Varying a nanobody against a Bacteroidota N-acetyltransferase

The surface this nanobody covered was a patch of beta strands and an adjoining loop on an N-acetyltransferase from Bacteroidota, where acidic side chains lay among histidines, aromatic rings and small hydrophobic groups. Every structure and every effect on binding described here was computed rather than measured.

Target sequence: MDTYNIILELDERGHGAFFLNDDQEKVGEMVVAITATRLTVYHTEINPEYEGKGLSKLLLEAMVAHARQKKLMVIPLCAYVHTQFKRHPEQYNDIWLH

Starting nanobody: QVQLVESGGGVVQPGRSLRLSCAASGFFSSYYPMGWYRQAPGKQRELVASIIGPGGSTNYADSVKGRFTISRDNSKNTMYLQMNSLKPEDTAVYYCARGTPEGGIDDEENAYWGQGTQVTVSS

Folding the sequences together gives this model.
């Protein structure tokens, strides 16, 4: 059973991150800025000890779910997210702001 | 809420050292640039040192190179400025700042700022 959880933390100006945690330990992050209409992804990182386990996808899916729920268009400045959007347009074109 | 609190300032003689600390509260990511600014009376605020990115790349004003060292302890959400060989011209209020991904540490208007800590170097 996976113990991973993802928490979105934002400051009062809308800057923050989705944090991927293993129990109480941060093991990855997706750095974002969120406005009323847009979600910009700046960076995606998994701690080196946790690489190779597909954990970046957990962050991607959490971000995508949030964008859809809040009706935000996503600007993928992060190479990982941009690549995923480009590879799977059938899944992500509804939220991709070109 | 992001808060930055500086500490470690004081009055010291020329040639001595001080270590400033900046404790950050709220969310923390090493992706965000951080830095130290200083402002002497009657002068413009100037960037003294910065640290950016996961690799911890540093940059320094020419006036402090070789004397000051910026560092960051991510486990304590704290940035430091080690100030060695202090000179009277280093006298200033020192501010820590956290910039943004889009504007960096140089975009002072959009940065978060601490309240400042006074450093005075005199005989």
């Amino acid at each position: 059973m996976d113990t991973y959880n993802i928490i979105l933390e934002l400051d009062e100006r809308g800057h923050g991150a989705f944090f991927l945690n293993d129990d109480q330990e941060k093991v990855g992050e997706m750095v974002v800025a969120i406005t009323a209409t847009r979600l910009t992804v700046y960076h995606t990182e998994i701690n080196p000890e946790y690489e190779g386990k597909g954990l970046s996808k957990l962050l991607l899916e959490a971000m995508v779910a949030h964008a859809r729920q809040k009706k935000l268009m996503v600007i993928p400045l992060c190479a990982y997210v941009h690549t995923q959007f480009k590879r799977h347009p059938e899944q992500y074109n509804d939220i991709w702001l070109h | 809420q992001v808060q930055l609190v500086e500490s470690g300032g004081g009055v010291v003689q020329p040639g001595r050292s001080l270590r400033l600390s900046c404790a950050a509260s709220g969310f923390f990511s090493s992706y965000y640039p951080m830095g130290w600014y200083r402002q002497a009376p009657g002068k413009q605020r100037e960037l003294v040192a910065s640290i950016i990115g996961p690799g911890g790349s540093t940059n320094y004003a020419d006036s402090v190179k070789g004397r000051f060292t910026i560092s960051r302890d991510n486990s304590k959400n704290t940035m430091y400025l080690q100030m060695n060989s202090l000179k009277p011209e280093d006298t200033a209020v020192y501010y820590c700042a956290r910039g943004t991904p889009e504007g960096g540490i140089d975009d002072e208007e959009n940065a978060y700022w601490g309240q400042g800590t006074q450093v005075t170097v005199s005989s």

Numbering runs sequentially along each chain, without an antibody scheme. The nanobody met the target through two loops, CDR1 (Phe27, Ser29, Tyr31 and Tyr32) and CDR3 (Arg98, Pro101, Glu102, Asn110 and Tyr112). Each trial mutated the running best, initially this design, and was compared with it.

In trial 1, the binder took on Y31L, T100H and P101I, and the predicted result was a large loss of binding. Its Tyr31 had rested against the target's Val31, Tyr42 and His43, while Pro101 leaned on that same tyrosine and Thr100 grazed target His15. The variant could not be placed reliably, so its new contacts were unknown.

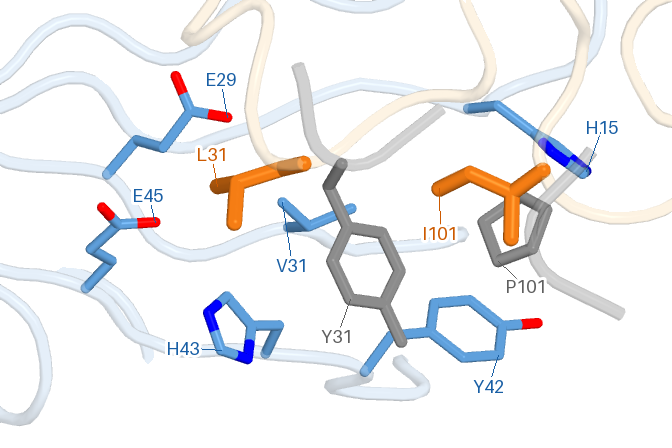
Y31L and P101I near target Val31, Tyr42 and His43, with old side chains gray, new ones orange and target residues blue. Dashes in these pictures mark polar contacts in a single prediction; the description keeps to bonds found in a majority of the models.

Trial 2 made Y31S, P101I and N110E, which seemed to leave predicted affinity far lower. No dependable arrangement emerged. Both partners of target Tyr42 had changed again, a likelier cause than the loss of binder Asn110, whose hydrogen bond to target Arg13 ran through the backbone.

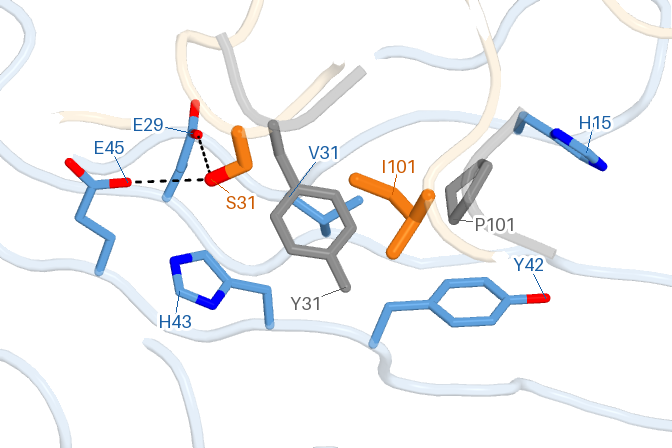
Y31S and P101I beside target Val31, Tyr42 and His43.

Within the binder, the F27N, Y32L and E102T mutations of trial 3 decreased modelled affinity. They removed rings that had packed around target His15 and Gly16, and a carboxylate that had hydrogen-bonded to target His15 and Tyr42. The new pose was uncertain, and no single mutation could be blamed.

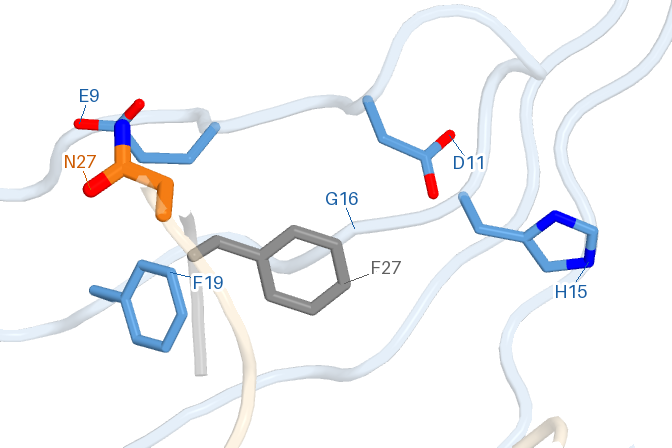
F27N laid onto the earlier pose, near target Asp11, Gly16 and Phe19.

With A111N in trial 4, the computed complex stayed about as strong as before. Alanine and asparagine alike only brushed target Arg13, suggesting that this CDR3 side chain had little to do. The mutation was not kept.

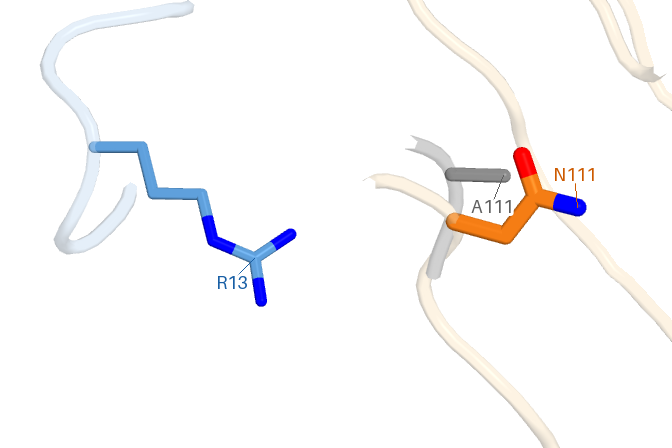
A111N next to target Arg13.

When trial 5 made S29K, Y31V and Y32R, predicted recognition of the target deteriorated sharply. The binder's Ser29 had hydrogen-bonded to target Glu29, and both tyrosines had lain against target Val31. Positive charges might seem suited to an acidic surface, but this combination found no convincing fit.

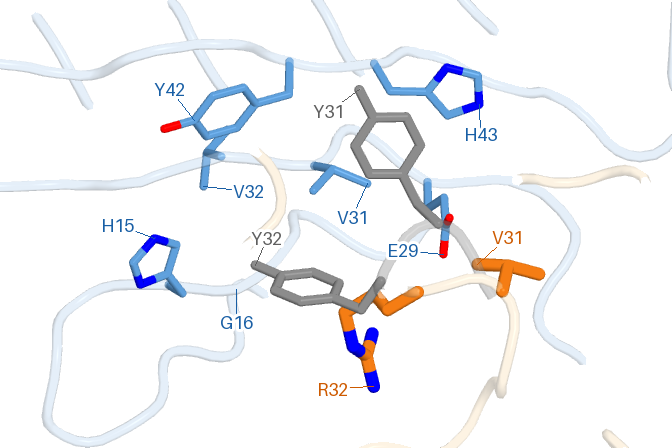
Y31V and Y32R laid onto the earlier pose, near target His15, Val31 and Tyr42.

Given Y31L alone in trial 6, the binder suffered a large predicted loss of binding. That was enough to leave its placement unresolved. Leucine is hydrophobic, but its branched shape probably could not replace a flat ring against the target's Val31, Tyr42 and His43.

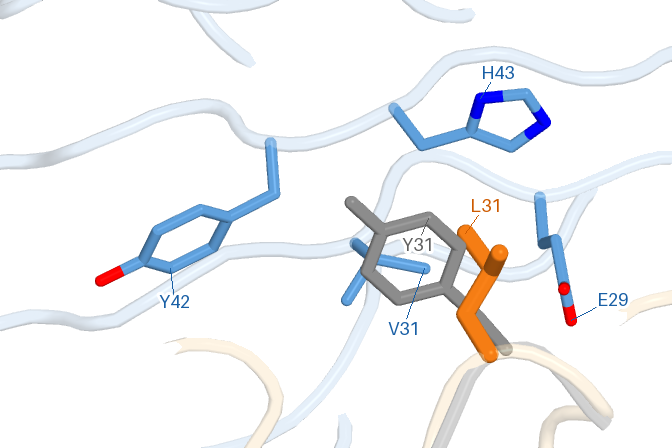
Y31L facing target Val31, Tyr42 and His43.

In trial 7, Y31L, P101N and E102F appeared to leave computed affinity lower. All three original residues had engaged target Tyr42, and phenylalanine could not supply glutamate's hydrogen bonds. Without a trustworthy pose, it was unclear why the drop was milder than for Y31L alone.

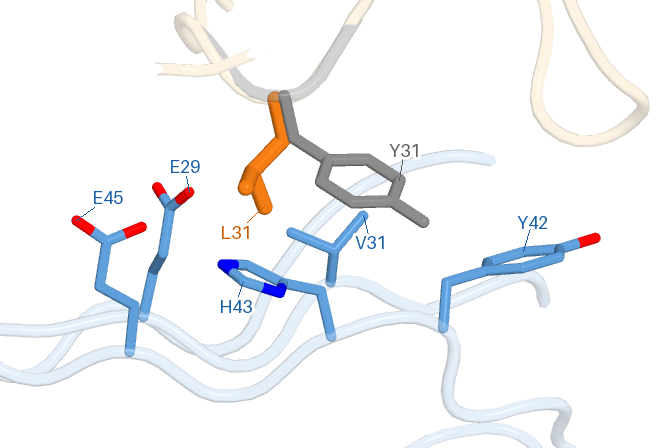
Y31L laid onto the earlier pose, by target Val31, Tyr42 and His43.

The S29T mutation of trial 8 greatly decreased the binder's predicted affinity. Threonine retained a hydroxyl like the one serine had offered target Glu29, yet the binder no longer settled into a clear position. Perhaps the extra methyl crowded the site or bent CDR1.

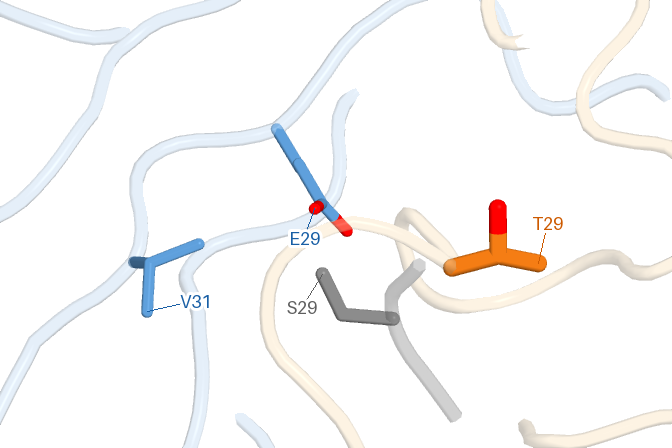
S29T near target Glu29 and Val31.

Owing to Y32F in trial 9, the modelled complex strengthened. The ring still packed against target His15 and Val31 but gave up its hydrogen bond to the backbone of target Gly16. Elsewhere, binder Ala111 gained a backbone hydrogen bond to target Arg13, and binder Tyr112 lost its hydrogen bond to target Asp11. Burying a hydroxyl means stripping away water, a cost Tyr32 may not have repaid. This variant became the running best.

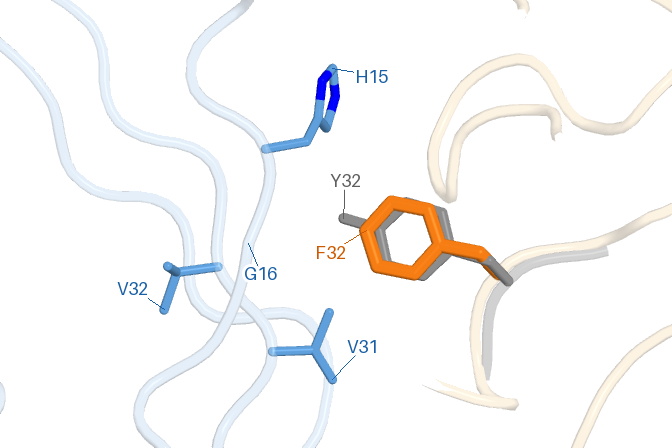
Y32F among target His15, Gly16 and Val31.

Once R98Y, E102D and Y112N were made in trial 10, computed recognition fell steeply. In CDR3, Arg98 had formed a salt bridge with target Asp11, Glu102 had reached target His15 and Tyr42, and Tyr112 had covered target Asp11 through Arg13. Lost charge and shorter reach were plausible causes, though no reliable structure confirmed either.

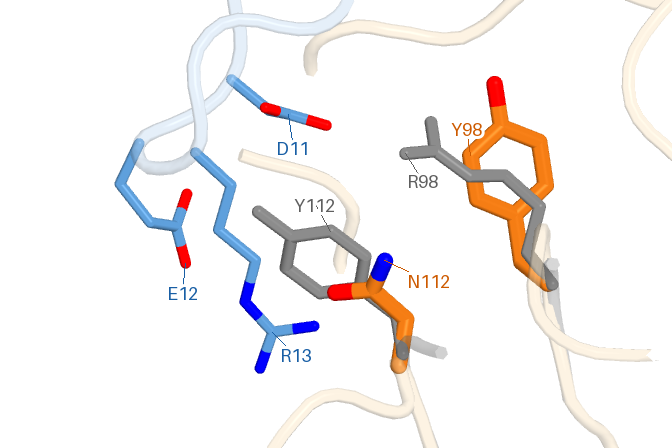
R98Y and Y112N laid onto the earlier pose, beside target Asp11, Glu12 and Arg13.

When the binder took on F27R in trial 11, the result was a predicted loss of binding. Phenylalanine had packed against target Gly16 and Phe19, whereas arginine lay against target Glu9 and Phe19. Approaching an acid apparently did not make up for removing the ring from the flat surface over the glycine.

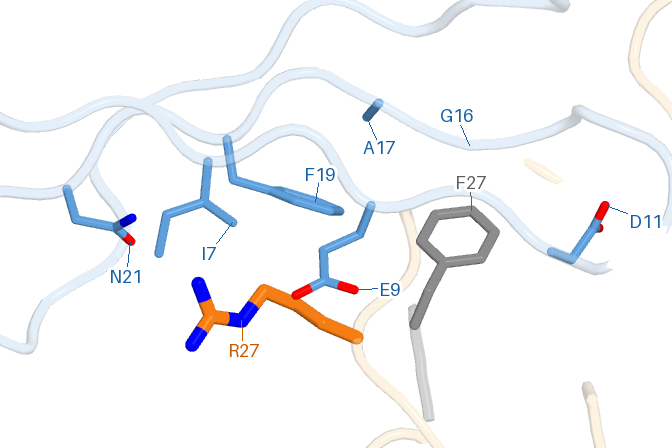
F27R near target Glu9, Gly16 and Phe19.

Trial 12 returned to Y31L, which again seemed to leave modelled affinity far lower. With the ring gone from target Val31, Tyr42 and His43, the docking was doubtful even with Phe32 in the binder.

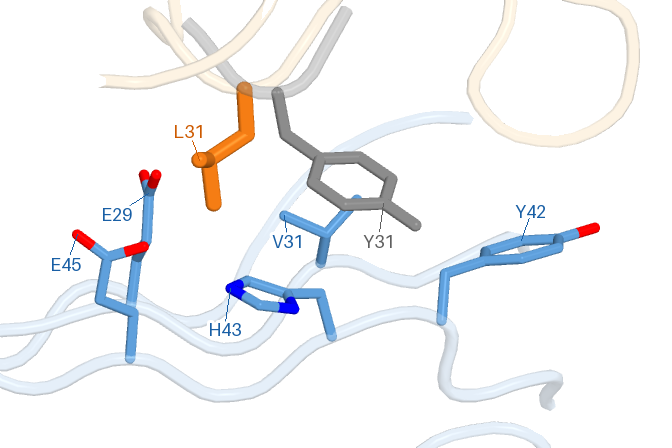
Y31L alongside target Val31, Tyr42 and His43.

In trial 13, I52S, T100D and G103F greatly decreased expected affinity. The binder's Thr100 had by now packed against target His15, while Ile52 in CDR2 and Gly103 in CDR3 had no lasting contact. Added negative charge or lost glycine flexibility might have hurt, but the variant's orientation was too uncertain to tell.

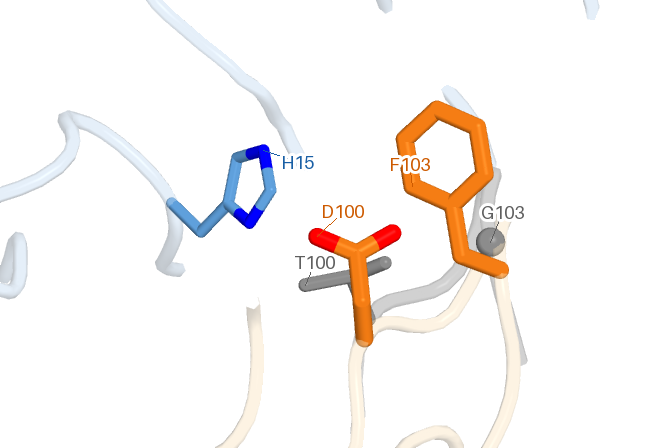
T100D and G103F near target His15.

Owing to F28G, Y31R and A111K in trial 14, the predicted complex weakened severely. The binder's Phe28 had only skimmed target Phe19 and Lys26, and Ala111 had made a backbone bond to target Arg13. No firm pose resulted, and earlier trials made the missing Tyr31 ring the leading suspect.

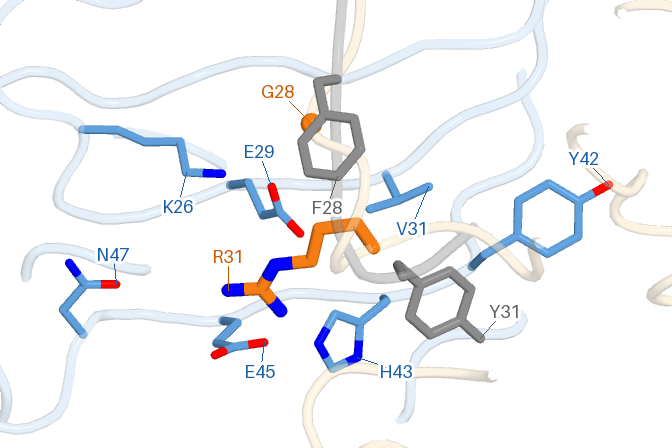
F28G and Y31R laid onto the earlier pose, near target Lys26, Val31 and Tyr42.

When Y31G was made in trial 15, modelled recognition deteriorated badly. Glycine merely grazed target Glu29 and Val31, and the packing against target Tyr42 and His43 vanished. A new contact between binder Phe27 and target Leu10 evidently could not compensate.

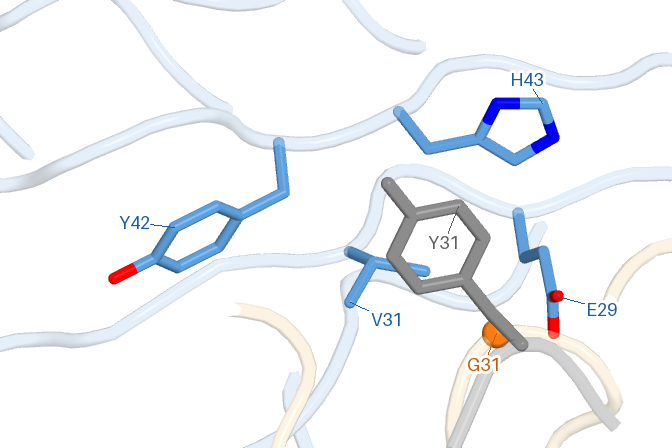
Y31G opposite target Glu29, Val31, Tyr42 and His43.

Trial 16 gave the binder F27Y, Y31F and E109L, and the result was a computed loss of binding. Its Tyr27 traded target Gly16 for Glu9, as arginine had, while Phe31 kept tyrosine's packing partners and position 109 in CDR3 still only brushed target Arg13. The shift at 27 may have mattered, but it was not tested separately.

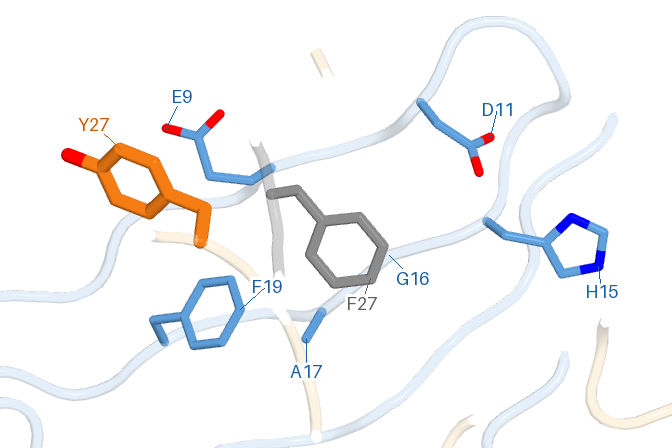
F27Y beside target Glu9, Gly16 and Phe19.

In trial 17, S29Y, F32T and R98N appeared to leave predicted affinity much lower. They replaced the serine bonded to target Glu29, the ring on target His15 and Val31, and the charge paired with target Asp11. Any of these could have contributed, and the new geometry remained undetermined.

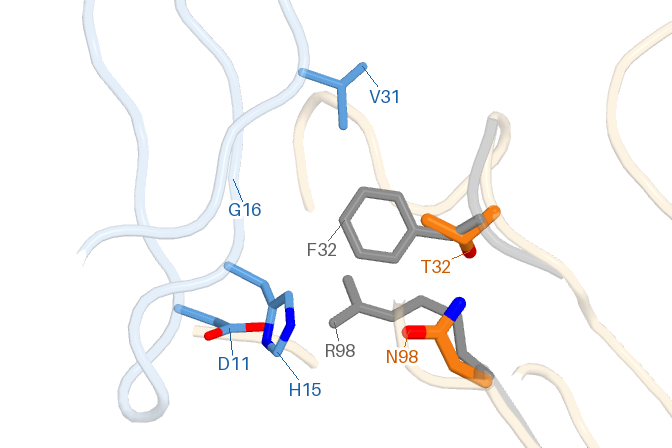
F32T and R98N laid onto the earlier pose, near target Asp11, His15 and Val31.

Within the running best, trial 18's A111N mutation did not appreciably alter computed affinity. The backbone bond to target Arg13 faded to a light touch, while binder Tyr112 regained its hydrogen bond to target Asp11, possibly an even trade. The running best stayed as it was.

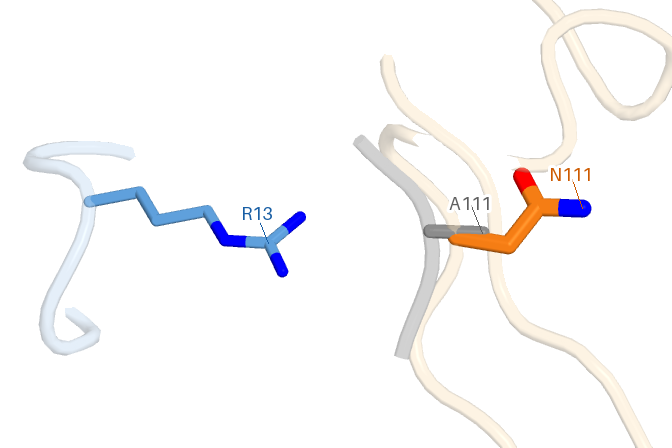
A111N beside target Arg13.

Owing to I52R, I105L and A111N in trial 19, the modelled complex strengthened greatly. Neither position 52 in CDR2 nor 105 in CDR3 touched the target consistently, before or after, and Asn111 kept the backbone bond to target Arg13, so the contacts did not explain the gain. Because A111N alone had been neutral, the other mutations or the combination presumably mattered, perhaps through loop shape or arginine's long-range attraction to an acidic target. All three were kept.

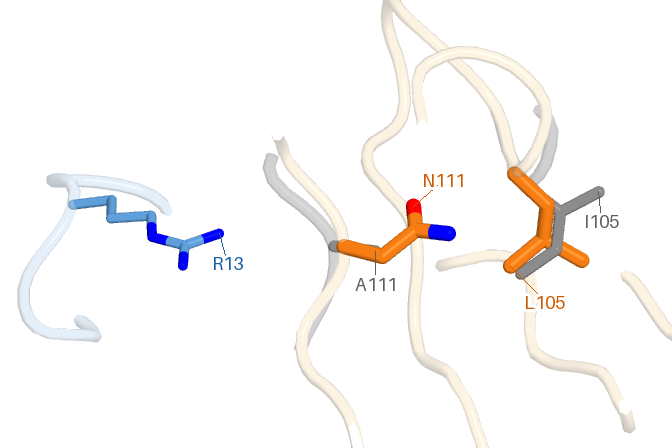
A111N and I105L shown with target Arg13.

That variant was the best overall, carrying Y32F, I52R, I105L and A111N, and it was predicted to bind far better than the start.

Final nanobody: QVQLVESGGGVVQPGRSLRLSCAASGFFSSYFPMGWYRQAPGKQRELVASIRGPGGSTNYADSVKGRFTISRDNSKNTMYLQMNSLKPEDTAVYYCARGTPEGGLDDEENNYWGQGTQVTVSS

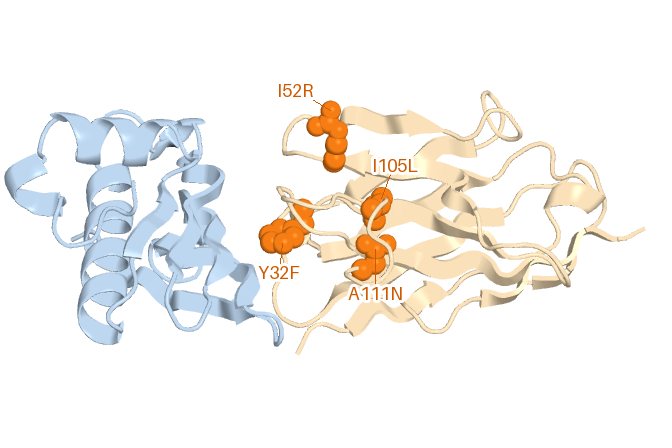
The whole final complex, with the target pale blue, the binder pale orange and the side chains that differ from the start as orange spheres.

The predictions favored an aromatic CDR1: tyrosine at 31 against the target's Val31, Tyr42 and His43, phenylalanine at 32 against its His15 and Val31, and phenylalanine at 27 over its Gly16 and Phe19, with a small serine at 29 bonding to its Glu29. In CDR3, the best design retained Arg98 for target Asp11, Thr100, Pro101 and Glu102 around target His15 and Tyr42, backbone bonds from 110 and 111 to target Arg13, and Tyr112 along the target's loop. Apart from 111, those positions were changed only in groups, so their individual needs were less certain. Arg52 and Leu105 were likewise favored only as part of a set. The changes to avoid were removing the ring at 31, enlarging the serine at 29 even by a methyl, putting arginine at 27, and replacing several polar CDR3 contacts at once.